Side-chain substitutions in a minibinder against a Marinifilum DUF4468 protein

The target was a DUF4468 domain-containing protein from Marinifilum.

Target sequence: MKKLFIILSVITLSFSCYSQENEFYFKNVRGEVTWQKVFESELQKSVIKEYFQNSGIFKEIEFTENGLRGELRLFEPDYKGAGYTLFKTPDLIFGYYHSAFVSIQFKESRYRVTINKITLTKKNNSSGCHGSIVLLNSHAITNKGFFEKLFSKNSVPIYDYTFLKMFEPKNIGSDDDW

Starting minibinder: GLSERQLRAAAAALRRHTGDDDITVDDVRDFFEFKGQVLPDGTSRADELRFHRMSFRDHFGVDVDFAALDD

In silico complex, binder last:
């Protein structure tokens, strides 16, 4: 009787976990909007480090025994690759150059990517000062620390696509697999 | 929402500005529907038209006076 009840409880909890269709990689870490994901990979650390050293996506990069840290060069989130038209892309995505600080920590058969200090620089346009700099926080989270509904709906999928394309192991090795 | 006349004017202005003849009325309709999501219920017609004028200008660099084209 008790073993059957325990098995049913475990199955119920497992169904709850399996019913999650999307992972939400954005986190509010003490008021800072942070993107974080663990990737499983059989690639050696040296291969991953060499890839990022030569990738051109970092303007400054530092290596440690079990990690790397760096600041991304200015980039534009890849809304076209994510399947969005210019006409359905938030101004947050289209109207700003982006930068971020990236930290990668290696462990056995996996690495964790943490992206924070996501910084928006307004592109040249009519009303804004060129080079105006804001944190993604001001667009992404409320004063109470919850993610904005429209940010989650319209912007998160584009950021996820962009960051997954930059950091997932499939794309690290894609040039070797003609 | 914007009328067909206002949408045609926006599409034409955007085609001229960009040189992209493939821009359709449906493209600009999609843009204004997307931007309009932030408008509160009860927004006046004048405020709606000003918002769309500002949004189009800020996003594309193109200024269309939708109020002048309104019924």
């Amino acid at each position: 009787m008790k073993k059957l009840f325990i098995i049913l409880s475990v199955i119920t909890l497992s169904f709850s976990c399996y019913s999650q269709e999307n992972e939400f990689y954005f986190k509010n870490v003490r008021g800072e909007v942070t993107w974080q994901k663990v990737f499983e990979s059989e690639l050696q650390k040296s291969v991953i480090k060499e890839y990022f050293q030569n990738s051109g996506i970092f303007k400054e990069i530092e290596f440690t025994e079990n990690g790397l840290r760096g600041e991304l060069r200015l980039f534009e989130p890849d809304y076209k690759g994510a399947g969005y038209t210019l006409f359905k892309t938030p101004d947050l995505i289209f109207g700003y150059y982006h930068s971020a600080f990236v930290s990668i920590q290696f462990k056995e058969s996996r690495y964790r990517v943490t992206i924070n200090k996501i910084t928006l620089t307004k592109k040249n346009n009519s009303s804004g000062c060129h080079g105006s700099i804001v944190l993604l926080n001001s667009h992404a989270i409320t004063n109470k620390g919850f993610f904005e509904k429209l940010f989650s709906k319209n912007s998160v999928p584009i950021y996820d696509y962009t960051f997954l394309k930059m950091f997932e192991p499939k794309n690290i090795g894609s040039d070797d697999d003609w | 929402g914007l009328s067909e006349r206002q949408l045609r004017a926006a599409a034409a202005a955007l085609r001229r500005h960009t040189g992209d003849d493939d821009i359709t009325v449906d493209d600009v309709r999609d843009f204004f529907e997307f931007k309009g999501q932030v408008l509160p219920d009860g927004t006046s017609r004048a405020d709606e038209l000003r918002f769309h004028r500002m949004s189009f200008r800020d996003h594309f660099g193109v200024d269309v006076d939708f109020a002048a084209l309104d019924d």

Nothing here was measured experimentally; all structures and binding outcomes are computational predictions.

The first round tried V28Y in the binder's second helix, where the valine only grazed target F87. With V28Y, predicted binding came out weaker than for the starting design, which remained the current lead. The variant could not be placed on the target reliably, so there were no new contacts to read. A tyrosine may simply have been too bulky for the space the valine occupied.

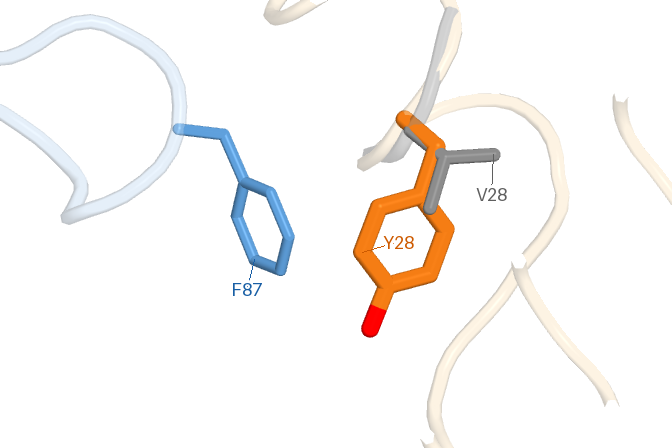
V28Y overlaid on the earlier pose near target F87, with the old side chain in gray, the new one in orange and target residues in blue. In every panel, a dashed line is a polar contact in that particular model; the text follows the consensus of the predictions, so the two can differ.

Round two made F34W, further along the same helix, where the phenylalanine lay against target K88, T89, P90 and N154. With tryptophan installed, the design was expected to prove an inferior binder to the current lead. No trustworthy binding arrangement emerged. My inference is that the larger double ring fitted poorly among those target residues.

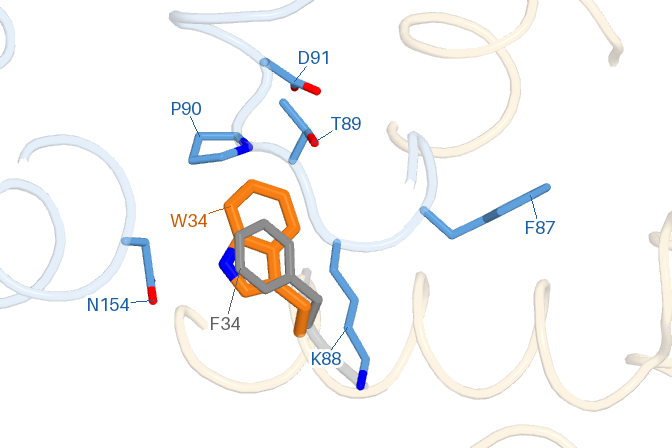
F34W overlaid on the earlier pose, with target F87, K88, T89, P90, D91 and N154.

Next came D27M, replacing a second-helix aspartate that rested against target F87. I'd call D27M neutral for predicted binding, and it was not kept. The methionine leaned on the same ring. A greasy side chain might seem a better partner for phenylalanine, but this one reached no additional target residue, which may be why it made little difference.

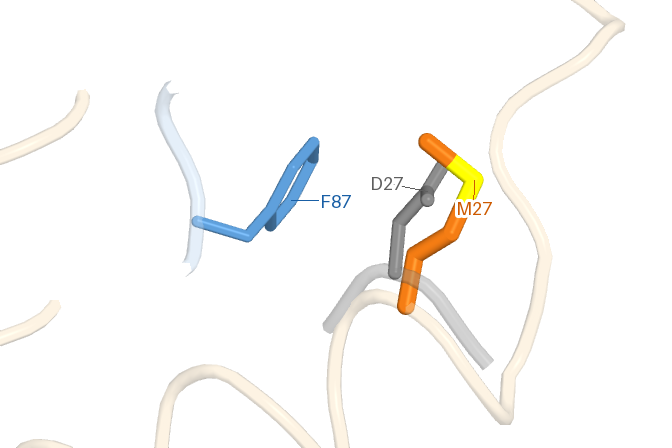
D27M beside target F87.

Round four tested K35L. This second-helix lysine formed a salt bridge with target D91. With K35L, computed binding came out weaker than for the current lead, and the model could not settle on a dependable complex. Leucine has no charge to pair with a carboxylate, so losing the salt bridge was the likely cost.

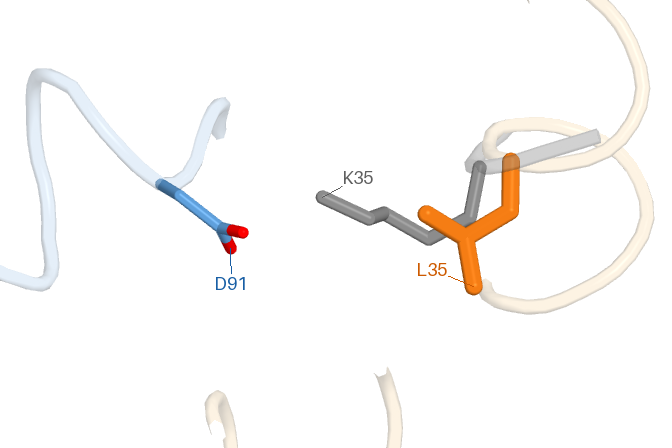
K35L overlaid on the earlier pose, with target D91.

Round five used F34T to put a small polar side chain in place of the ring that covered target K88, T89, P90 and N154. With threonine installed, the design was predicted to be a poorer binder than the current lead. Its position on the target was uncertain. Threonine offers much less nonpolar surface, and its branching close to the backbone is unfavorable in helices; either could have contributed.

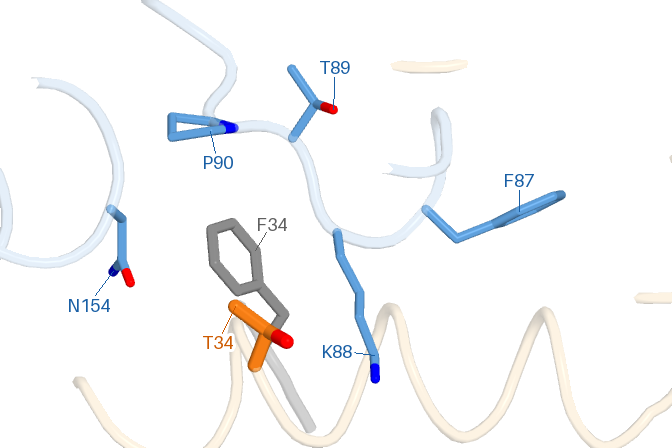
F34T overlaid on the earlier pose, with target F87, K88, T89, P90 and N154.

Round six moved to the binder's third helix with H59R. The histidine hydrogen-bonded to target D91 and to the backbone of target L86, while sitting against D91 and F94. I'd call H59R a big winner for predicted binding, and it became the current lead.

The arginine kept the bond to the target's L86 backbone and the contact with F94, added a hydrogen bond to the T89 backbone, and formed a salt bridge with D91. Elsewhere, binder Q37 came to rest on target L150. Arginine probably suited this site because its long side chain ends in a positive group with several hydrogen-bond donors, able to serve backbone carbonyls and a carboxylate at once.

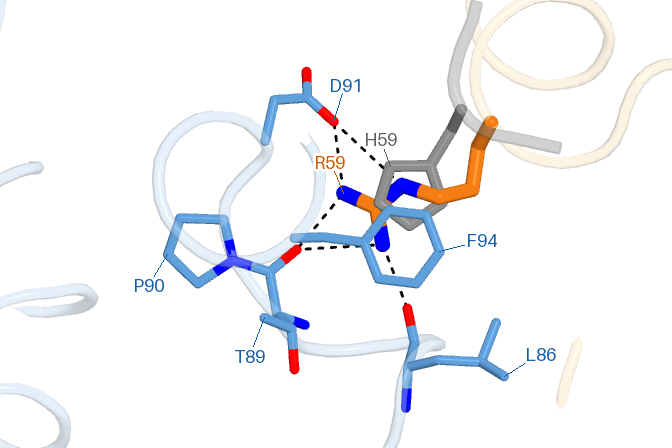
H59R among target L86, T89, P90, D91 and F94.

On that background, round seven tried F34N, where the phenylalanine still touched target K88, T89, P90 and N154. With F34N, modelled binding came out far weaker than for the current lead. The asparagine made no lasting contact, and the binder shifted on the target. Binder L14 picked up target L86, but binder D30, K35 and Q37 lost their respective interactions with target K88, D91 and L150. This suggested that nonpolar packing at position 34 helped seat the whole second helix.

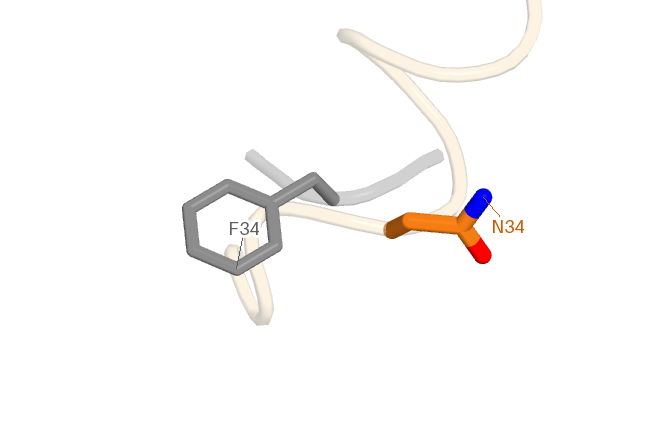
F34N with the old binder overlaid on the new pose and no target residue close enough to draw.

Round eight made R59Y, exchanging the arginine that bonded to the target's L86 and T89 backbone, paired with D91 and touched F94. With tyrosine installed, the design was expected to prove a far inferior binder to the current lead. The tyrosine still made both backbone hydrogen bonds and lay against target L86, D91 and F94, but it could not form the salt bridge. That pointed to the positive charge as an important part of arginine's contribution.

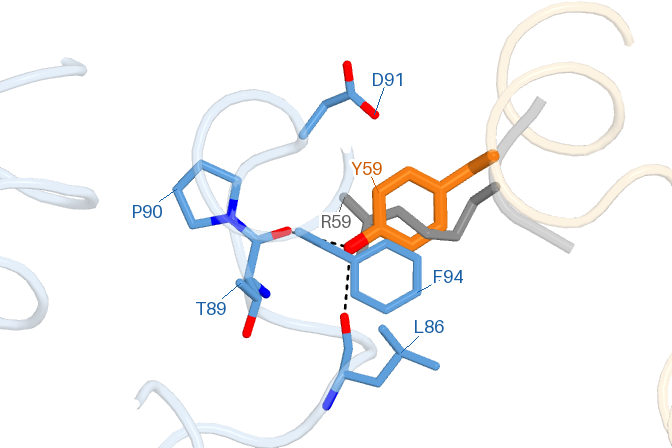
R59Y with target L86, T89, P90, D91 and F94.

Round nine put R59N at the same site, where the arginine spanned target L86, T89, D91 and F94. I'd call R59N a heavy loser for predicted binding. The modelled complex was too uncertain to assign contacts. Asparagine can donate hydrogen bonds, but it presumably lacked both the reach and the charge to stand in for arginine.

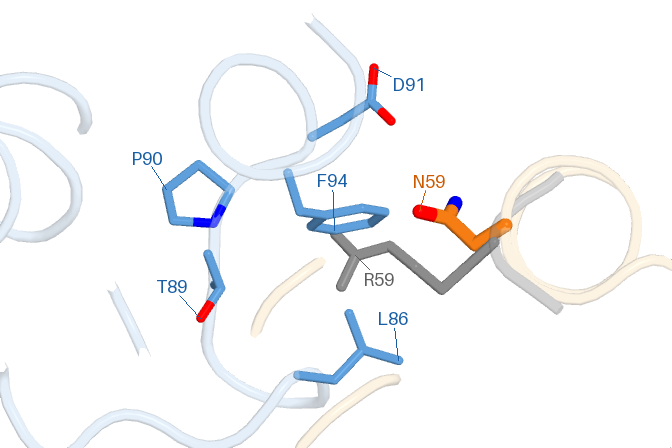
R59N shown with target L86, T89, P90, D91 and F94.

Round ten tested Q37V in the second helix. In the current lead, this glutamine rested on target L150 and hydrogen-bonded to target K153. With Q37V, predicted binding came out far weaker.

The valine merely brushed target D91. Binder F31 and K35 gained backbone-to-backbone hydrogen bonds with target F87 and D91 respectively, but K35 lost its salt bridge, and binder F34 came off target T89 and P90. A short, branched, nonpolar residue probably could not replace glutamine's reach and polar tip, and the neighboring contacts seemed to suffer with it.

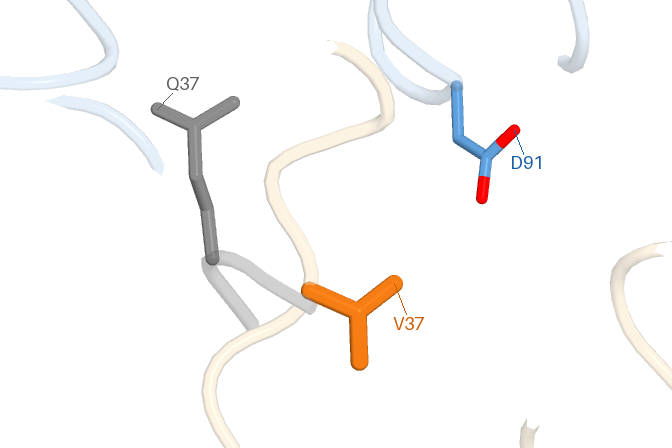
Q37V with the old binder overlaid on the new pose, near target D91.

Round eleven tried F34L, again replacing the ring that met target K88, T89, P90 and N154. With leucine installed, the design was predicted to be a superior binder, and H59R/F34L became the current lead.

Leucine held on to target K88, T89 and N154 but no longer touched P90. Binder F31 gained a backbone-to-backbone hydrogen bond with target F87, and binder Q37 switched its hydrogen bond from target K153 to N154. Taken with tryptophan, threonine and asparagine, this suggested a site for a medium-sized hydrophobic residue: enough to pack, yet perhaps compact enough to let the two backbones approach.

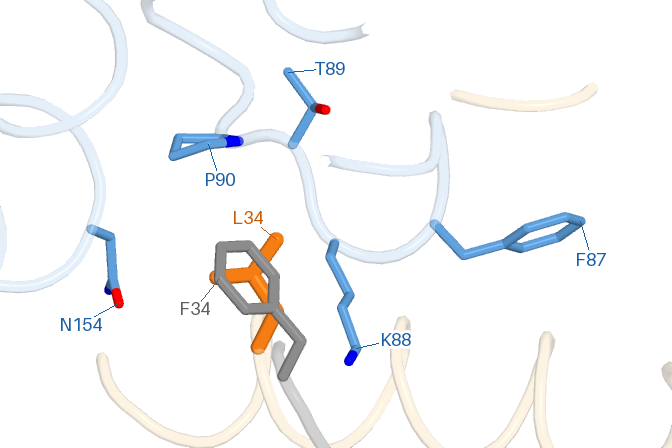
F34L against target F87, K88, T89, P90 and N154.

Round twelve made D30A, trimming a second-helix aspartate that lay against target K88. I'd call D30A neutral for computed binding, and the aspartate stayed. Alanine still touched that lysine, so the contact apparently owed little to the negative charge.

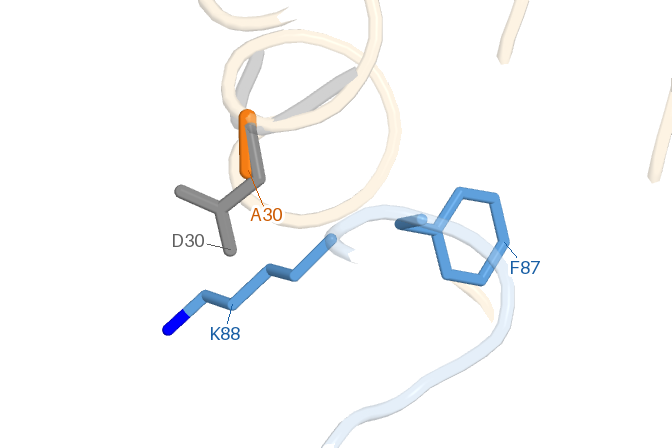
D30A beside target F87 and K88.

Round thirteen introduced V38E at a second-helix valine that only skimmed target L150. With V38E, predicted binding came out stronger than for the current lead, and H59R/F34L/V38E was carried forward. The glutamate sat close to target D91, a pairing of like charges that would ordinarily be unfavorable. The contacts did not explain the gain.

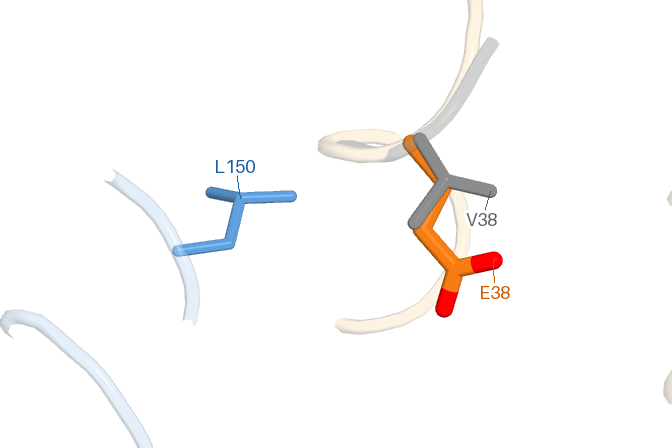
V38E shown with target L150.

Round fourteen tried R59E, reversing the charge of the residue that paired with target D91, bonded to the L86 and T89 backbone and touched F94. With glutamate installed here, the design was expected to prove a much poorer binder than the current lead. The contact with target F94 survived, but the hydrogen bonds and salt bridge were gone, and binder F60 lost target L86. A carboxylate cannot donate to backbone carbonyls, and its closeness to target D91 probably added repulsion.

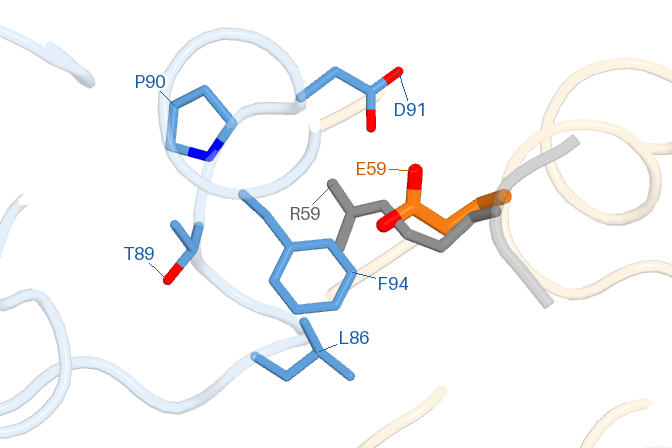
R59E among target L86, T89, P90, D91 and F94.

Round fifteen made G36A at a second-helix glycine with no consistent target contact. I'd call G36A a draw for predicted binding, and it was not adopted. The alanine also stayed clear of the target, although binder Q37 regained a hydrogen bond to target K153. Alanine generally favors helices more than glycine does, but any such benefit did not show here.

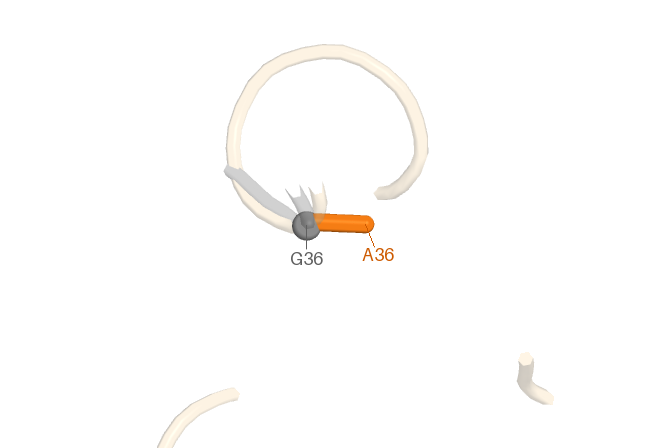
G36A, with no target residue near enough to draw.

Round sixteen tested T43V in a binder loop, where the threonine had no regular partner on the target. With T43V, modelled binding came out about equal to that of the current lead, which was retained. Valine found no partner either, so the position was probably too far from the interface for this similarly shaped replacement to matter.

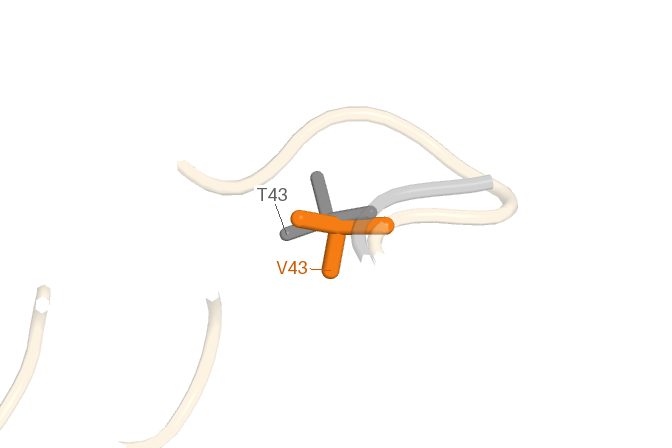
T43V, with no target residue within drawing range.

Round seventeen tried D30F. In the current lead, the aspartate touched both F87 and K88 of the target. With phenylalanine installed, the design was predicted to be an inferior binder. The new ring contacted target K88 alone, gaining no aromatic pairing with F87. Since alanine had been tolerated, added bulk was a likelier cause than lost charge.

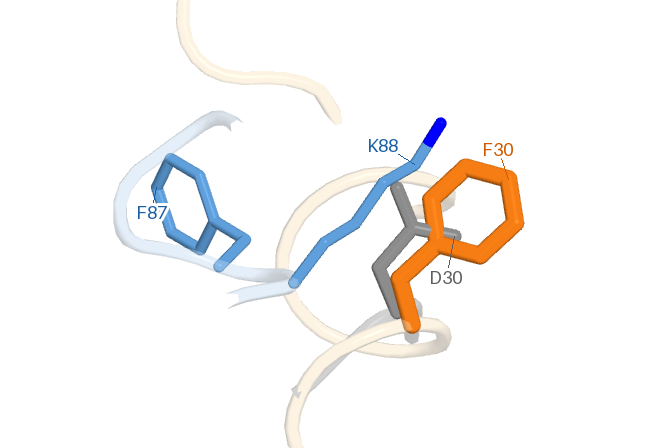
D30F beside target F87 and K88.

Round eighteen made R59L, putting a nonpolar residue where arginine engaged the target's L86 and T89 backbone, D91 and F94. I'd call R59L a loser for predicted binding by a wide margin. Leucine touched only target D91, and binder F60 again lost target L86. With neither a charge nor side-chain donors, it presumably had little to offer this polar site.

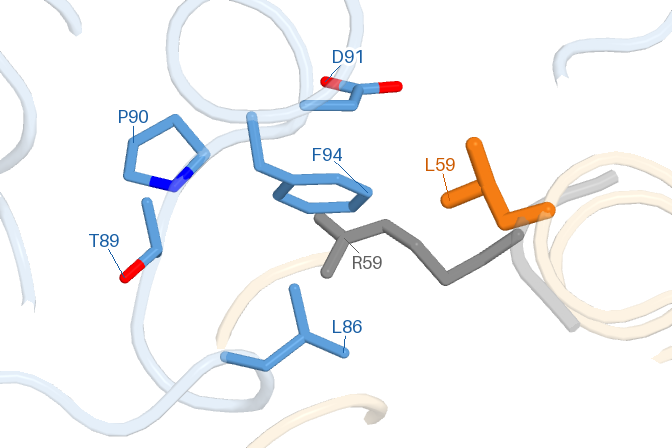
R59L with target L86, T89, P90, D91 and F94.

The best design of the series was F34L/V38E/H59R, predicted to bind far better than the starting design and with a confidently modelled interface.

Its sequence: GLSERQLRAAAAALRRHTGDDDITVDDVRDFFELKGQELPDGTSRADELRFHRMSFRDRFGVDVDFAALDD

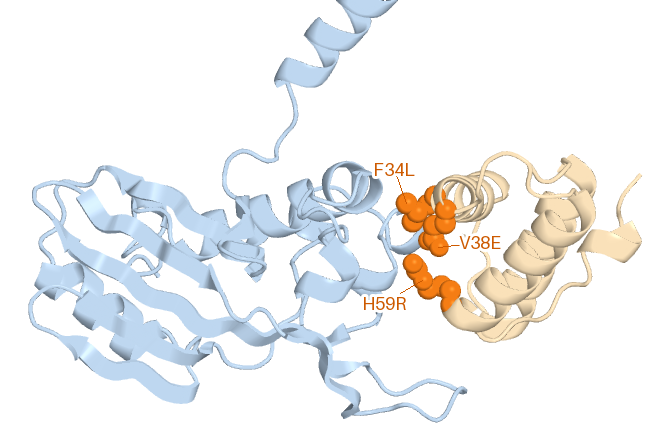
The whole final complex, with the target in pale blue, the binder in pale orange and the side chains of binder L34, E38 and R59 as orange spheres.

Above all, the predictions favored arginine at binder position 59, where it could pair with target D91, donate hydrogen bonds to the L86 and T89 backbone and rest on F94. Histidine, tyrosine, asparagine, glutamate and leucine all fell far short. They also favored keeping binder K35 as a second positive partner for target D91, and binder Q37 as a long polar residue reaching target L150 and either K153 or N154. Glutamate was preferred to valine at binder position 38, though for no clear structural reason.

For packing, the predictions favored a medium hydrophobic side chain at binder position 34, against target K88, T89 and N154. Leucine outranked phenylalanine, while the larger tryptophan and the small, polar threonine and asparagine were choices to avoid. Target F87 was surrounded by binder L14, I23, D27, D30, F31 and F60, although only positions 27 and 30 among these were varied. Around that ring, the models tolerated methionine at 27 and alanine at 30, but favored keeping bulky aromatics out of binder positions 28 and 30.